Scientist: Which surface of the target, a metal-binding protein from Alphaproteobacteria, does this nanobody cover? Numbering runs sequentially along each chain.

The target is: MAAPGVTVFVCVSCRDGGDADMRPGALLLEALRARLTERKLDIAVEPVECLAVCKRPATVAFAGDGKWTYVIGDLDGGVHVDELIDSAQSFAATDNGIVAWKDRPACFKKGVVSRTPPLR

The starting binder is: QVQLQESGGGLVQSGGSLRLSCAASRNIDSFNGIGWYRQAPGNQRELVASIYRRGSIFYVDSVKGRFTISRDIAENTVYLQMNSLNPEDTAVYYCKGMLFSKYKLNEYWGKGTQVTVSS

The two are predicted to dock like this:
Amino acid sequence: MAAPGVTVFVCVSCRDGGDADMRPGALLLEALRARLTERKLDIAVEPVECLAVCKRPATVAFAGDGKWTYVIGDLDGGVHVDELIDSAQSFAATDNGIVAWKDRPACFKKGVVSRTPPLR
Amino acid sequence: QVQLQESGGGLVQSGGSLRLSCAASRNIDSFNGIGWYRQAPGNQRELVASIYRRGSIFYVDSVKGRFTISRDIAENTVYLQMNSLNPEDTAVYYCKGMLFSKYKLNEYWGKGTQVTVSS
């Protein structure tokens, strides 16, 4: 099986800053999985304990072999699921993970926290 | 102890409406997310709609524009208003609550209520 063109890691442990019991990433994961199933899209989505960006929840990371890794924050499961899927698909279609600015949905513009070069 | 109880299911003709209720045994704004799933015979349970503690709402595309999720915090109840029903909406509808406690996100389910839409 060839490696997927993107894996979306969803941070499920970070709190909403003003609400100790809130876990926006877990809610995002629920909504994301439902929409992917509904659209019959084969995007790899994996929960992770932490992406170290608890000031801007919810957060995800886009990763793929040979691609720059992007961390995106400020996501909400009731608002951003479709933009996130579009962003993940655009990322997957690139060789190196870099999507042209004009082709990025809004969540993949100002919501980007960081990007990291591929190791290889 | 968290308990969720659905009501409002029944038989309705195509094009009709029903309102489902989910009564919670604790304050519903304490849930990280609360909403509705459904399961038709032979299918997996699928999400229908959720309302999250900050008030954002998610709908699956097949019900968008026809179903409305809402909550009444004073009554500890979440509602699903279902309009323009069609036979493909026939399923057992479950209320699901997600509550973070003891370092994990716990899921709680009601027993379900049958909705049957005749053609």

Colleague: It covers a helix bearing both hydrophobic and charged side chains, plus neighbouring loops. Every structure and binding effect here is computed, not measured. Each step modifies the best design so far, called the reference.

Scientist: Do isoleucine 57 to leucine and phenylalanine 100 to arginine make a stronger or weaker binder?

Colleague: Much weaker, by prediction. Ile57 only grazes target Gly78, while Phe100 in CDR3 rests against target Arg23. Another arginine might repel it, but the variant has no reliable pose to show this.

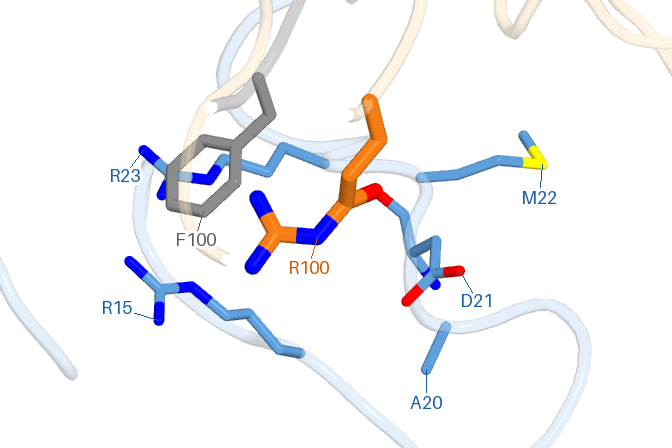
Phenylalanine 100 to arginine near target Met22 and Arg23, with the old side chain gray, the new orange and target residues blue. Only one of the repeated predictions is pictured each time, with dashes for its possible hydrogen bonds; only those that persist from model to model count as bonds in the text.

Scientist: Isoleucine 57 to threonine with asparagine 106 to aspartate: tighter, looser or the same?

Colleague: Far looser in the model, with no trustworthy placement. Ile57 in CDR2 is peripheral and Asn106 in CDR3 has no lasting contact, so the contacts don't explain it.

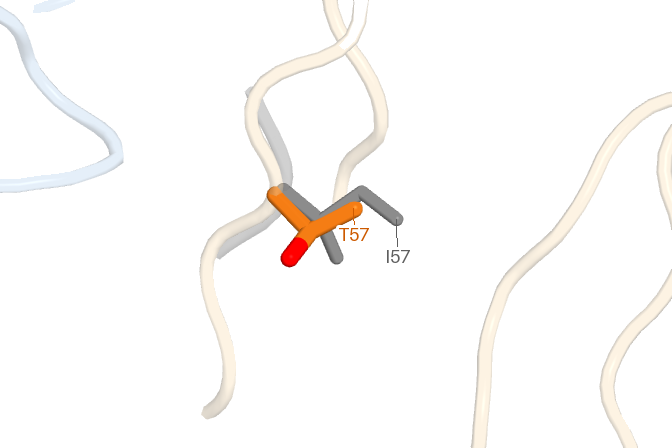
Isoleucine 57 to threonine, with no target residue close enough to draw.

Scientist: How well does it bind after arginine 54 to methionine and phenylalanine 58 to tryptophan, both in CDR2?

Colleague: Much less well, the prediction suggests, and its position is uncertain. Methionine cannot keep Arg54's salt bridge to target Asp16, and tryptophan may crowd Phe58's seat on target Ala31, Ala34, Arg35 and Val81.

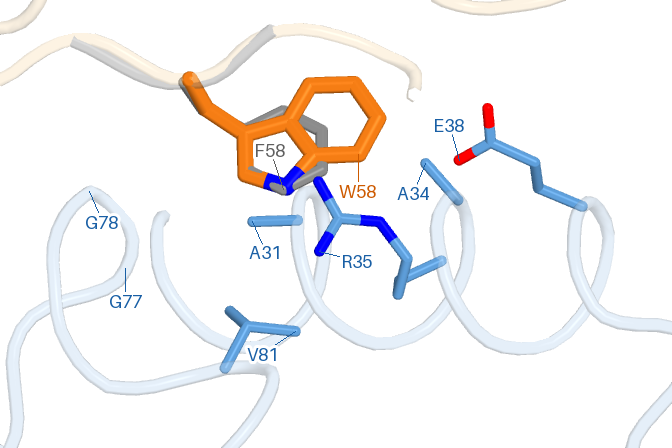
Phenylalanine 58 to tryptophan beside target Ala31, Ala34, Arg35 and Val81.

Scientist: Is it improved by phenylalanine 58 to valine and methionine 98 to phenylalanine?

Colleague: It appears not; predicted binding worsens sharply, with no clear pose. Valine may be too short to reach the helix, and a rigid ring may fit target Leu27 less well than CDR3's flexible Met98.

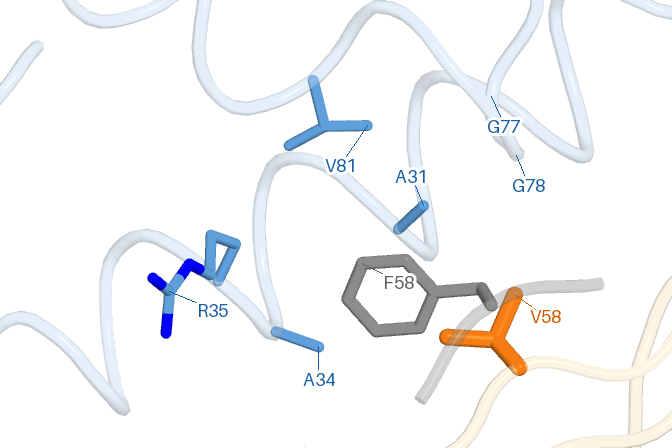
Phenylalanine 58 to valine near target Ala31, Ala34 and Val81.

Scientist: Is it worse than the reference after arginine 54 to aspartate and phenylalanine 58 to tyrosine?

Colleague: Yes, it is expected to bind far worse. The pose is unresolved, but aspartate could repel target Asp16, Arg54's partner, and tyrosine adds a hydroxyl to largely nonpolar packing.

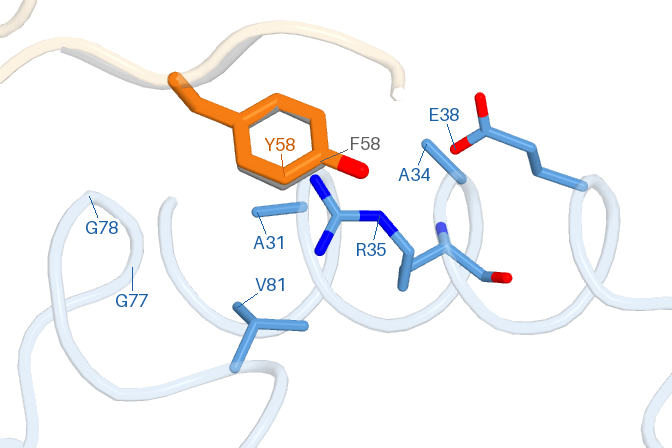
Phenylalanine 58 to tyrosine beside target Ala31, Arg35 and Glu38.

Scientist: Stronger or weaker with arginine 54 to glycine and phenylalanine 58 to isoleucine?

Colleague: Much stronger in prediction, so this becomes the reference. The binder shifts: Gly54 gives up the salt bridge and just brushes target Ala20, while Ile58 settles on target Leu27 and Ala31. Tyr52 gains target Met22, and Phe100 gains target Val12 and Ser13. Binder Asn32, Arg53 and Tyr59 lose polar links to target Asp19, or to Asp21 and Arg35 for the two uncharged residues respectively. The new packing may outweigh those losses, though neither change can be credited alone.

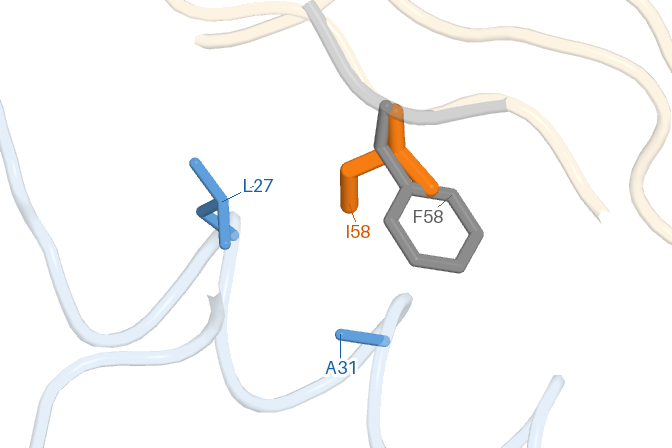
Phenylalanine 58 to isoleucine with target Leu27 and Ala31.

Scientist: What is the verdict on tyrosine 52 to asparagine with leucine 105 to isoleucine?

Colleague: Much looser, as computed, and not reliably placed. Tyr52 in CDR2 lies against target Met22, Leu27 and Glu30, hydrogen-bonding to the last; asparagine probably cannot span that surface. Isoleucine's branching may also disturb CDR3's fit on target Val12 and Ala26.

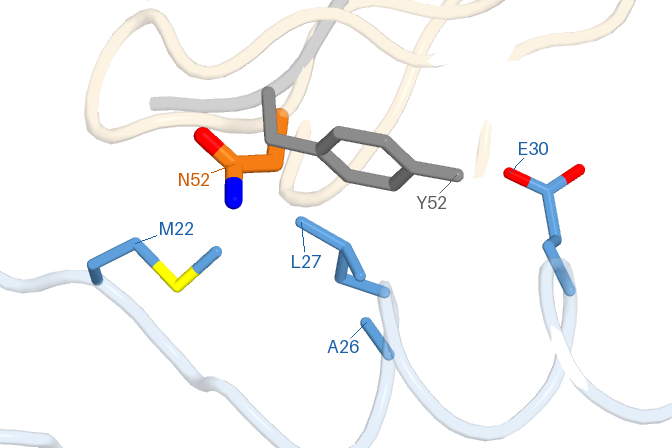
Tyrosine 52 to asparagine among target Met22, Leu27 and Glu30.

Scientist: How does it fare after tyrosine 52 to arginine and isoleucine 58 to arginine?

Colleague: Predicted binding is far poorer, with no settled pose. Both original residues cover target Leu27, a hydrophobic spot that probably suits charged groups badly.

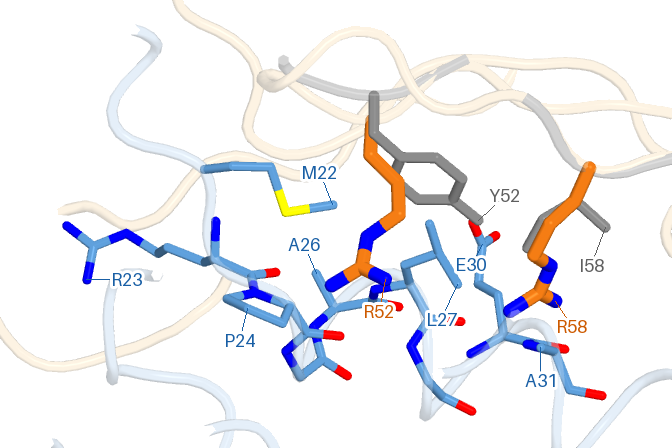
Tyrosine 52 to arginine and isoleucine 58 to arginine around target Leu27, Glu30 and Ala31.

Scientist: Do asparagine 32 to aspartate and isoleucine 58 to phenylalanine improve it?

Colleague: Apparently not; modelled binding drops steeply, leaving the new contacts unknown. Asn32 in CDR1 only skims target Arg23. Phenylalanine fits the starting pose, but may be too bulky for Ile58's place in the shifted one.

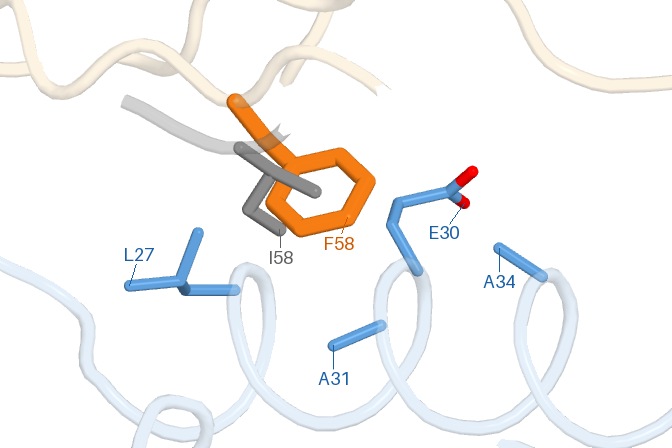
Isoleucine 58 to phenylalanine near target Leu27, Glu30 and Ala31.

Scientist: Is it worse after asparagine 32 to glycine and serine 50 to threonine?

Colleague: Yes, far worse in prediction, without a dependable pose. Ser50 in CDR2 hydrogen-bonds to target Glu30, where an extra methyl might intrude. Glycine could also loosen CDR1.

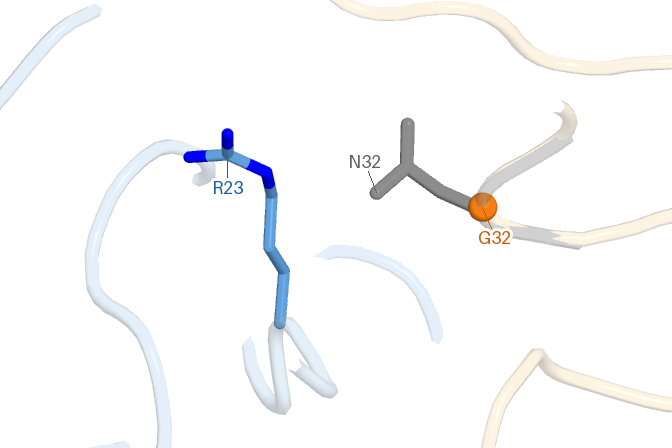
Asparagine 32 to glycine beside target Arg23.

Scientist: Do arginine 53 to glutamine and glycine 54 to tyrosine leave binding intact?

Colleague: No, they severely impair predicted binding, and placement becomes doubtful. Arg53 in CDR2 hydrogen-bonds to target Ala20's backbone and pairs with target Asp21. Glutamine lacks the charge, and tyrosine may crowd that loop.

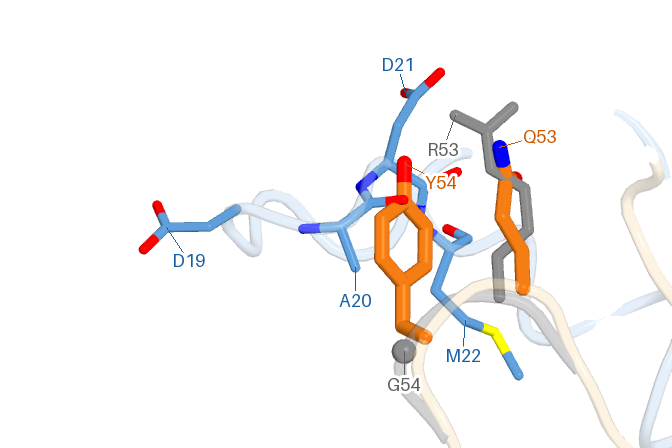
Arginine 53 to glutamine and glycine 54 to tyrosine along target Asp19 through Met22.

Scientist: Is arginine 53 to glycine with methionine 98 to leucine stronger or weaker?

Colleague: Much weaker, says the model, which finds no convincing pose. Glycine cannot form the bridge to target Asp21, and branched leucine may not reproduce Met98's fit against target Glu30.

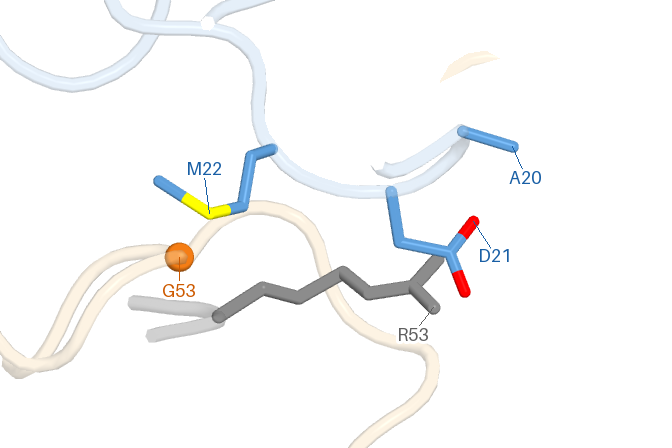
Arginine 53 to glycine near target Ala20, Asp21 and Met22.

Scientist: Asparagine 32 to aspartate with tyrosine 52 to phenylalanine: tighter, looser or the same?

Colleague: Tighter, as predicted, and both carry forward. Asp32 turns a glancing contact with target Arg23 into packing and a salt bridge. Phe52 lies on target Ala26, Leu27 and Glu30, and Phe100 gains target Glu49. These gains seem to offset the lost hydrogen bonds from binder positions 50 and 52 to Glu30, and Arg53's approach to like-charged target Arg15. Aspartate's success here suggests Phe58 is the trouble in its earlier pairing.

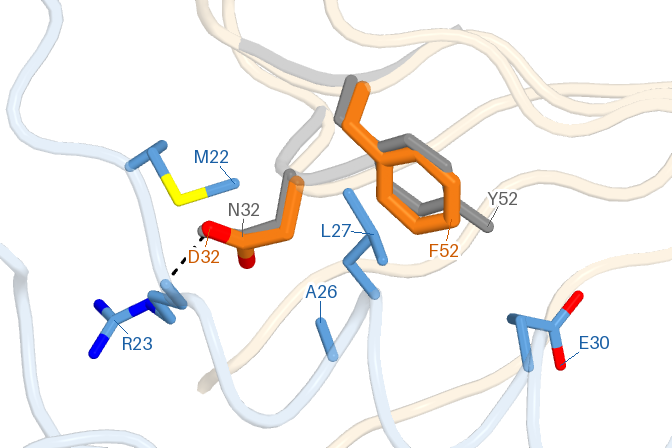
Asparagine 32 to aspartate and tyrosine 52 to phenylalanine with target Arg23, Ala26, Leu27 and Glu30.

Scientist: How well does it bind after lysine 96 to arginine and leucine 105 to isoleucine, both in CDR3?

Colleague: Much less well, by prediction. Arg96 keeps the salt bridge to target Glu30. Ile105 retains target Val12 but trades Ala26 for Pro47, and Phe100 loses target Glu49. Shape may matter, though these modest differences hardly explain so large a drop.

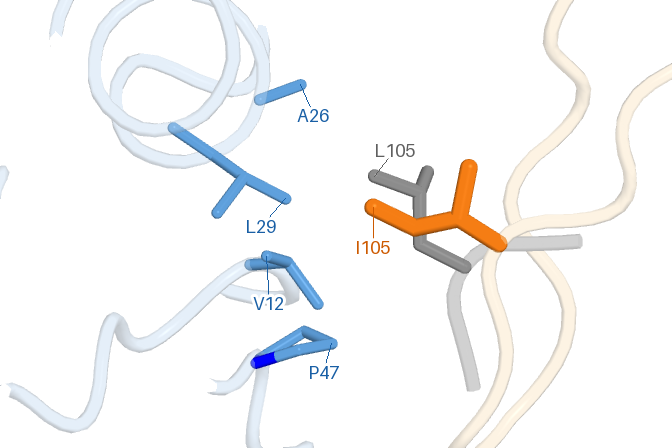
Leucine 105 to isoleucine among target Val12, Ala26 and Pro47.

Scientist: Is it improved by glycine 54 to arginine and phenylalanine 100 to serine?

Colleague: It appears not; computed binding worsens greatly, although Arg54 now bridges to target Asp16 and Asp19. Ser100 hydrogen-bonds to target Arg23 but loses the ring's contacts with target Val12, Ser13 and Glu49, and Asp32 stops packing against Arg23. Added charge pairs seemingly cannot replace that packing.

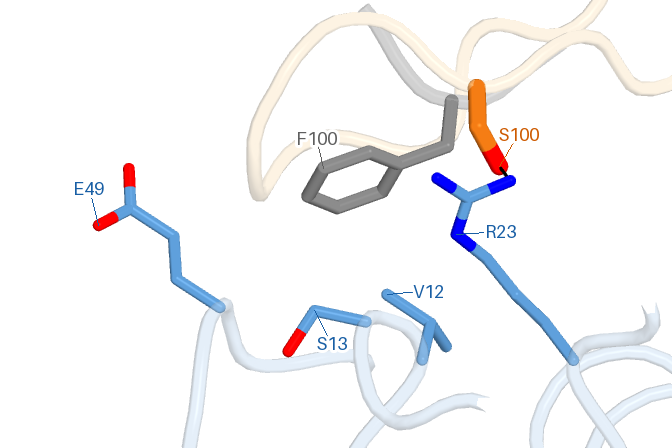
Phenylalanine 100 to serine with target Val12, Ser13, Arg23 and Glu49.

Scientist: Is it worse after serine 50 to alanine and phenylalanine 52 to histidine?

Colleague: No, it is predicted to bind better and becomes the reference. Ala50, like the serine, hardly meets target Glu30. His52 keeps a ring on target Ala26 and Leu27 while hydrogen-bonding to Glu30, which plausibly suits this partly polar spot. Binder Leu47 and Ser56 also gain packing on the helix. The step doesn't separate the two changes.

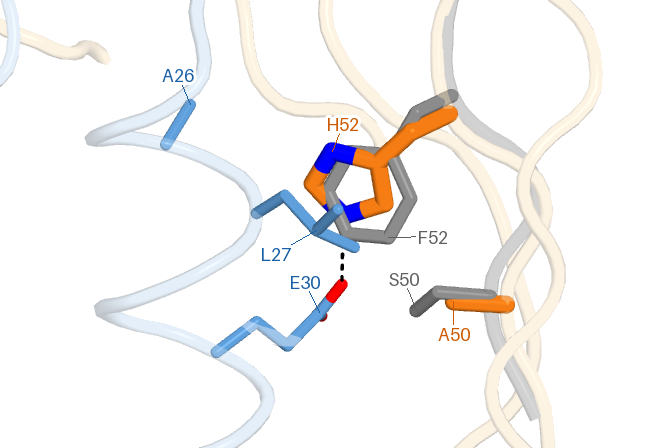
Serine 50 to alanine and phenylalanine 52 to histidine beside target Ala26, Leu27 and Glu30.

Scientist: Do aspartate 32 to glycine and phenylalanine 100 to tyrosine leave binding intact?

Colleague: No, expected binding suffers badly, and no firm pose emerges. Glycine forfeits the salt bridge to target Arg23, and tyrosine's hydroxyl may not fit where Phe100 nestles.

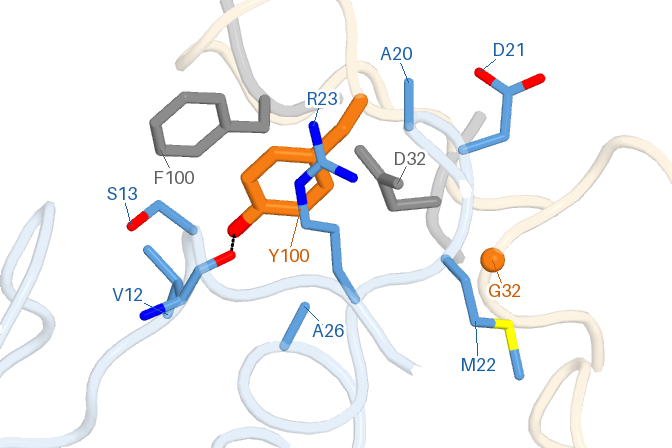
Aspartate 32 to glycine and phenylalanine 100 to tyrosine near target Val12, Ser13 and Arg23.

Scientist: Stronger or weaker with methionine 98 to asparagine and phenylalanine 100 to glutamate?

Colleague: Far weaker in the model, with no credible placement. Polar replacements probably sacrifice Met98's packing on target Glu30 and Phe100's on the target loops. Glutamate might attract target Arg23, but target Glu49 is also close.

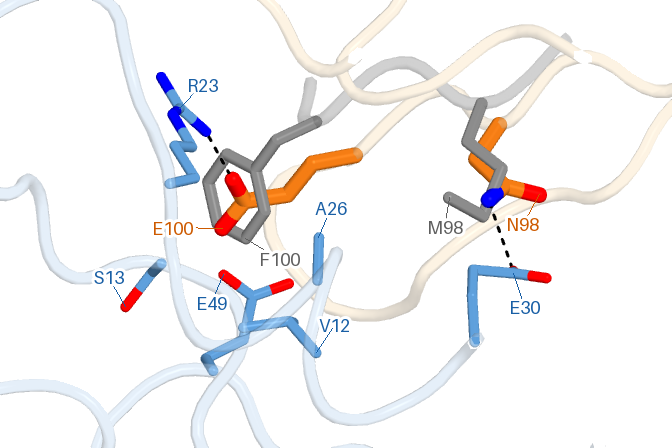
Methionine 98 to asparagine and phenylalanine 100 to glutamate with target Arg23, Glu30 and Glu49.

Scientist: Which design is best overall?

Colleague: The one carrying Asp32, Ala50, His52, Gly54 and Ile58, predicted to bind far better than the start, with a confidently modelled interface.

Its sequence is: QVQLQESGGGLVQSGGSLRLSCAASRNIDSFDGIGWYRQAPGNQRELVAAIHRGGSIIYVDSVKGRFTISRDIAENTVYLQMNSLNPEDTAVYYCKGMLFSKYKLNEYWGKGTQVTVSS

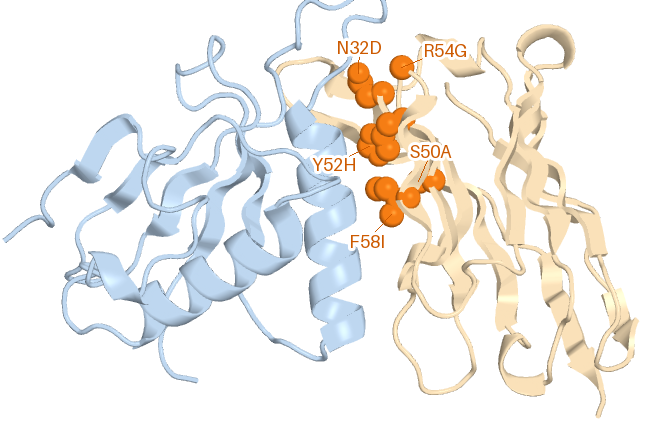
The final complex, with the target pale blue, the binder pale orange and side chains that differ from the start as orange spheres.

Scientist: So what does this target want from a binder?

Colleague: The predictions favor compact packing around target Leu27, from a hydrogen-bonding ring at binder position 52 and isoleucine at 58, accompanied by glycine at 54. Target Glu30 takes polar partners in binder Tyr37, His52 and Lys96, with Met98 alongside. Hydrophobic Phe100 and Leu105 cover target Val12, while binder Asp32, Glu107 and Asp61 pair with target Arg23, Arg33 and Arg35 respectively.

They disfavor arginines over target Leu27, larger rings at binder position 58, and replacing binder Arg53, Met98, Phe100 or Leu105. Because every step pairs two changes, these preferences for individual positions remain inferences.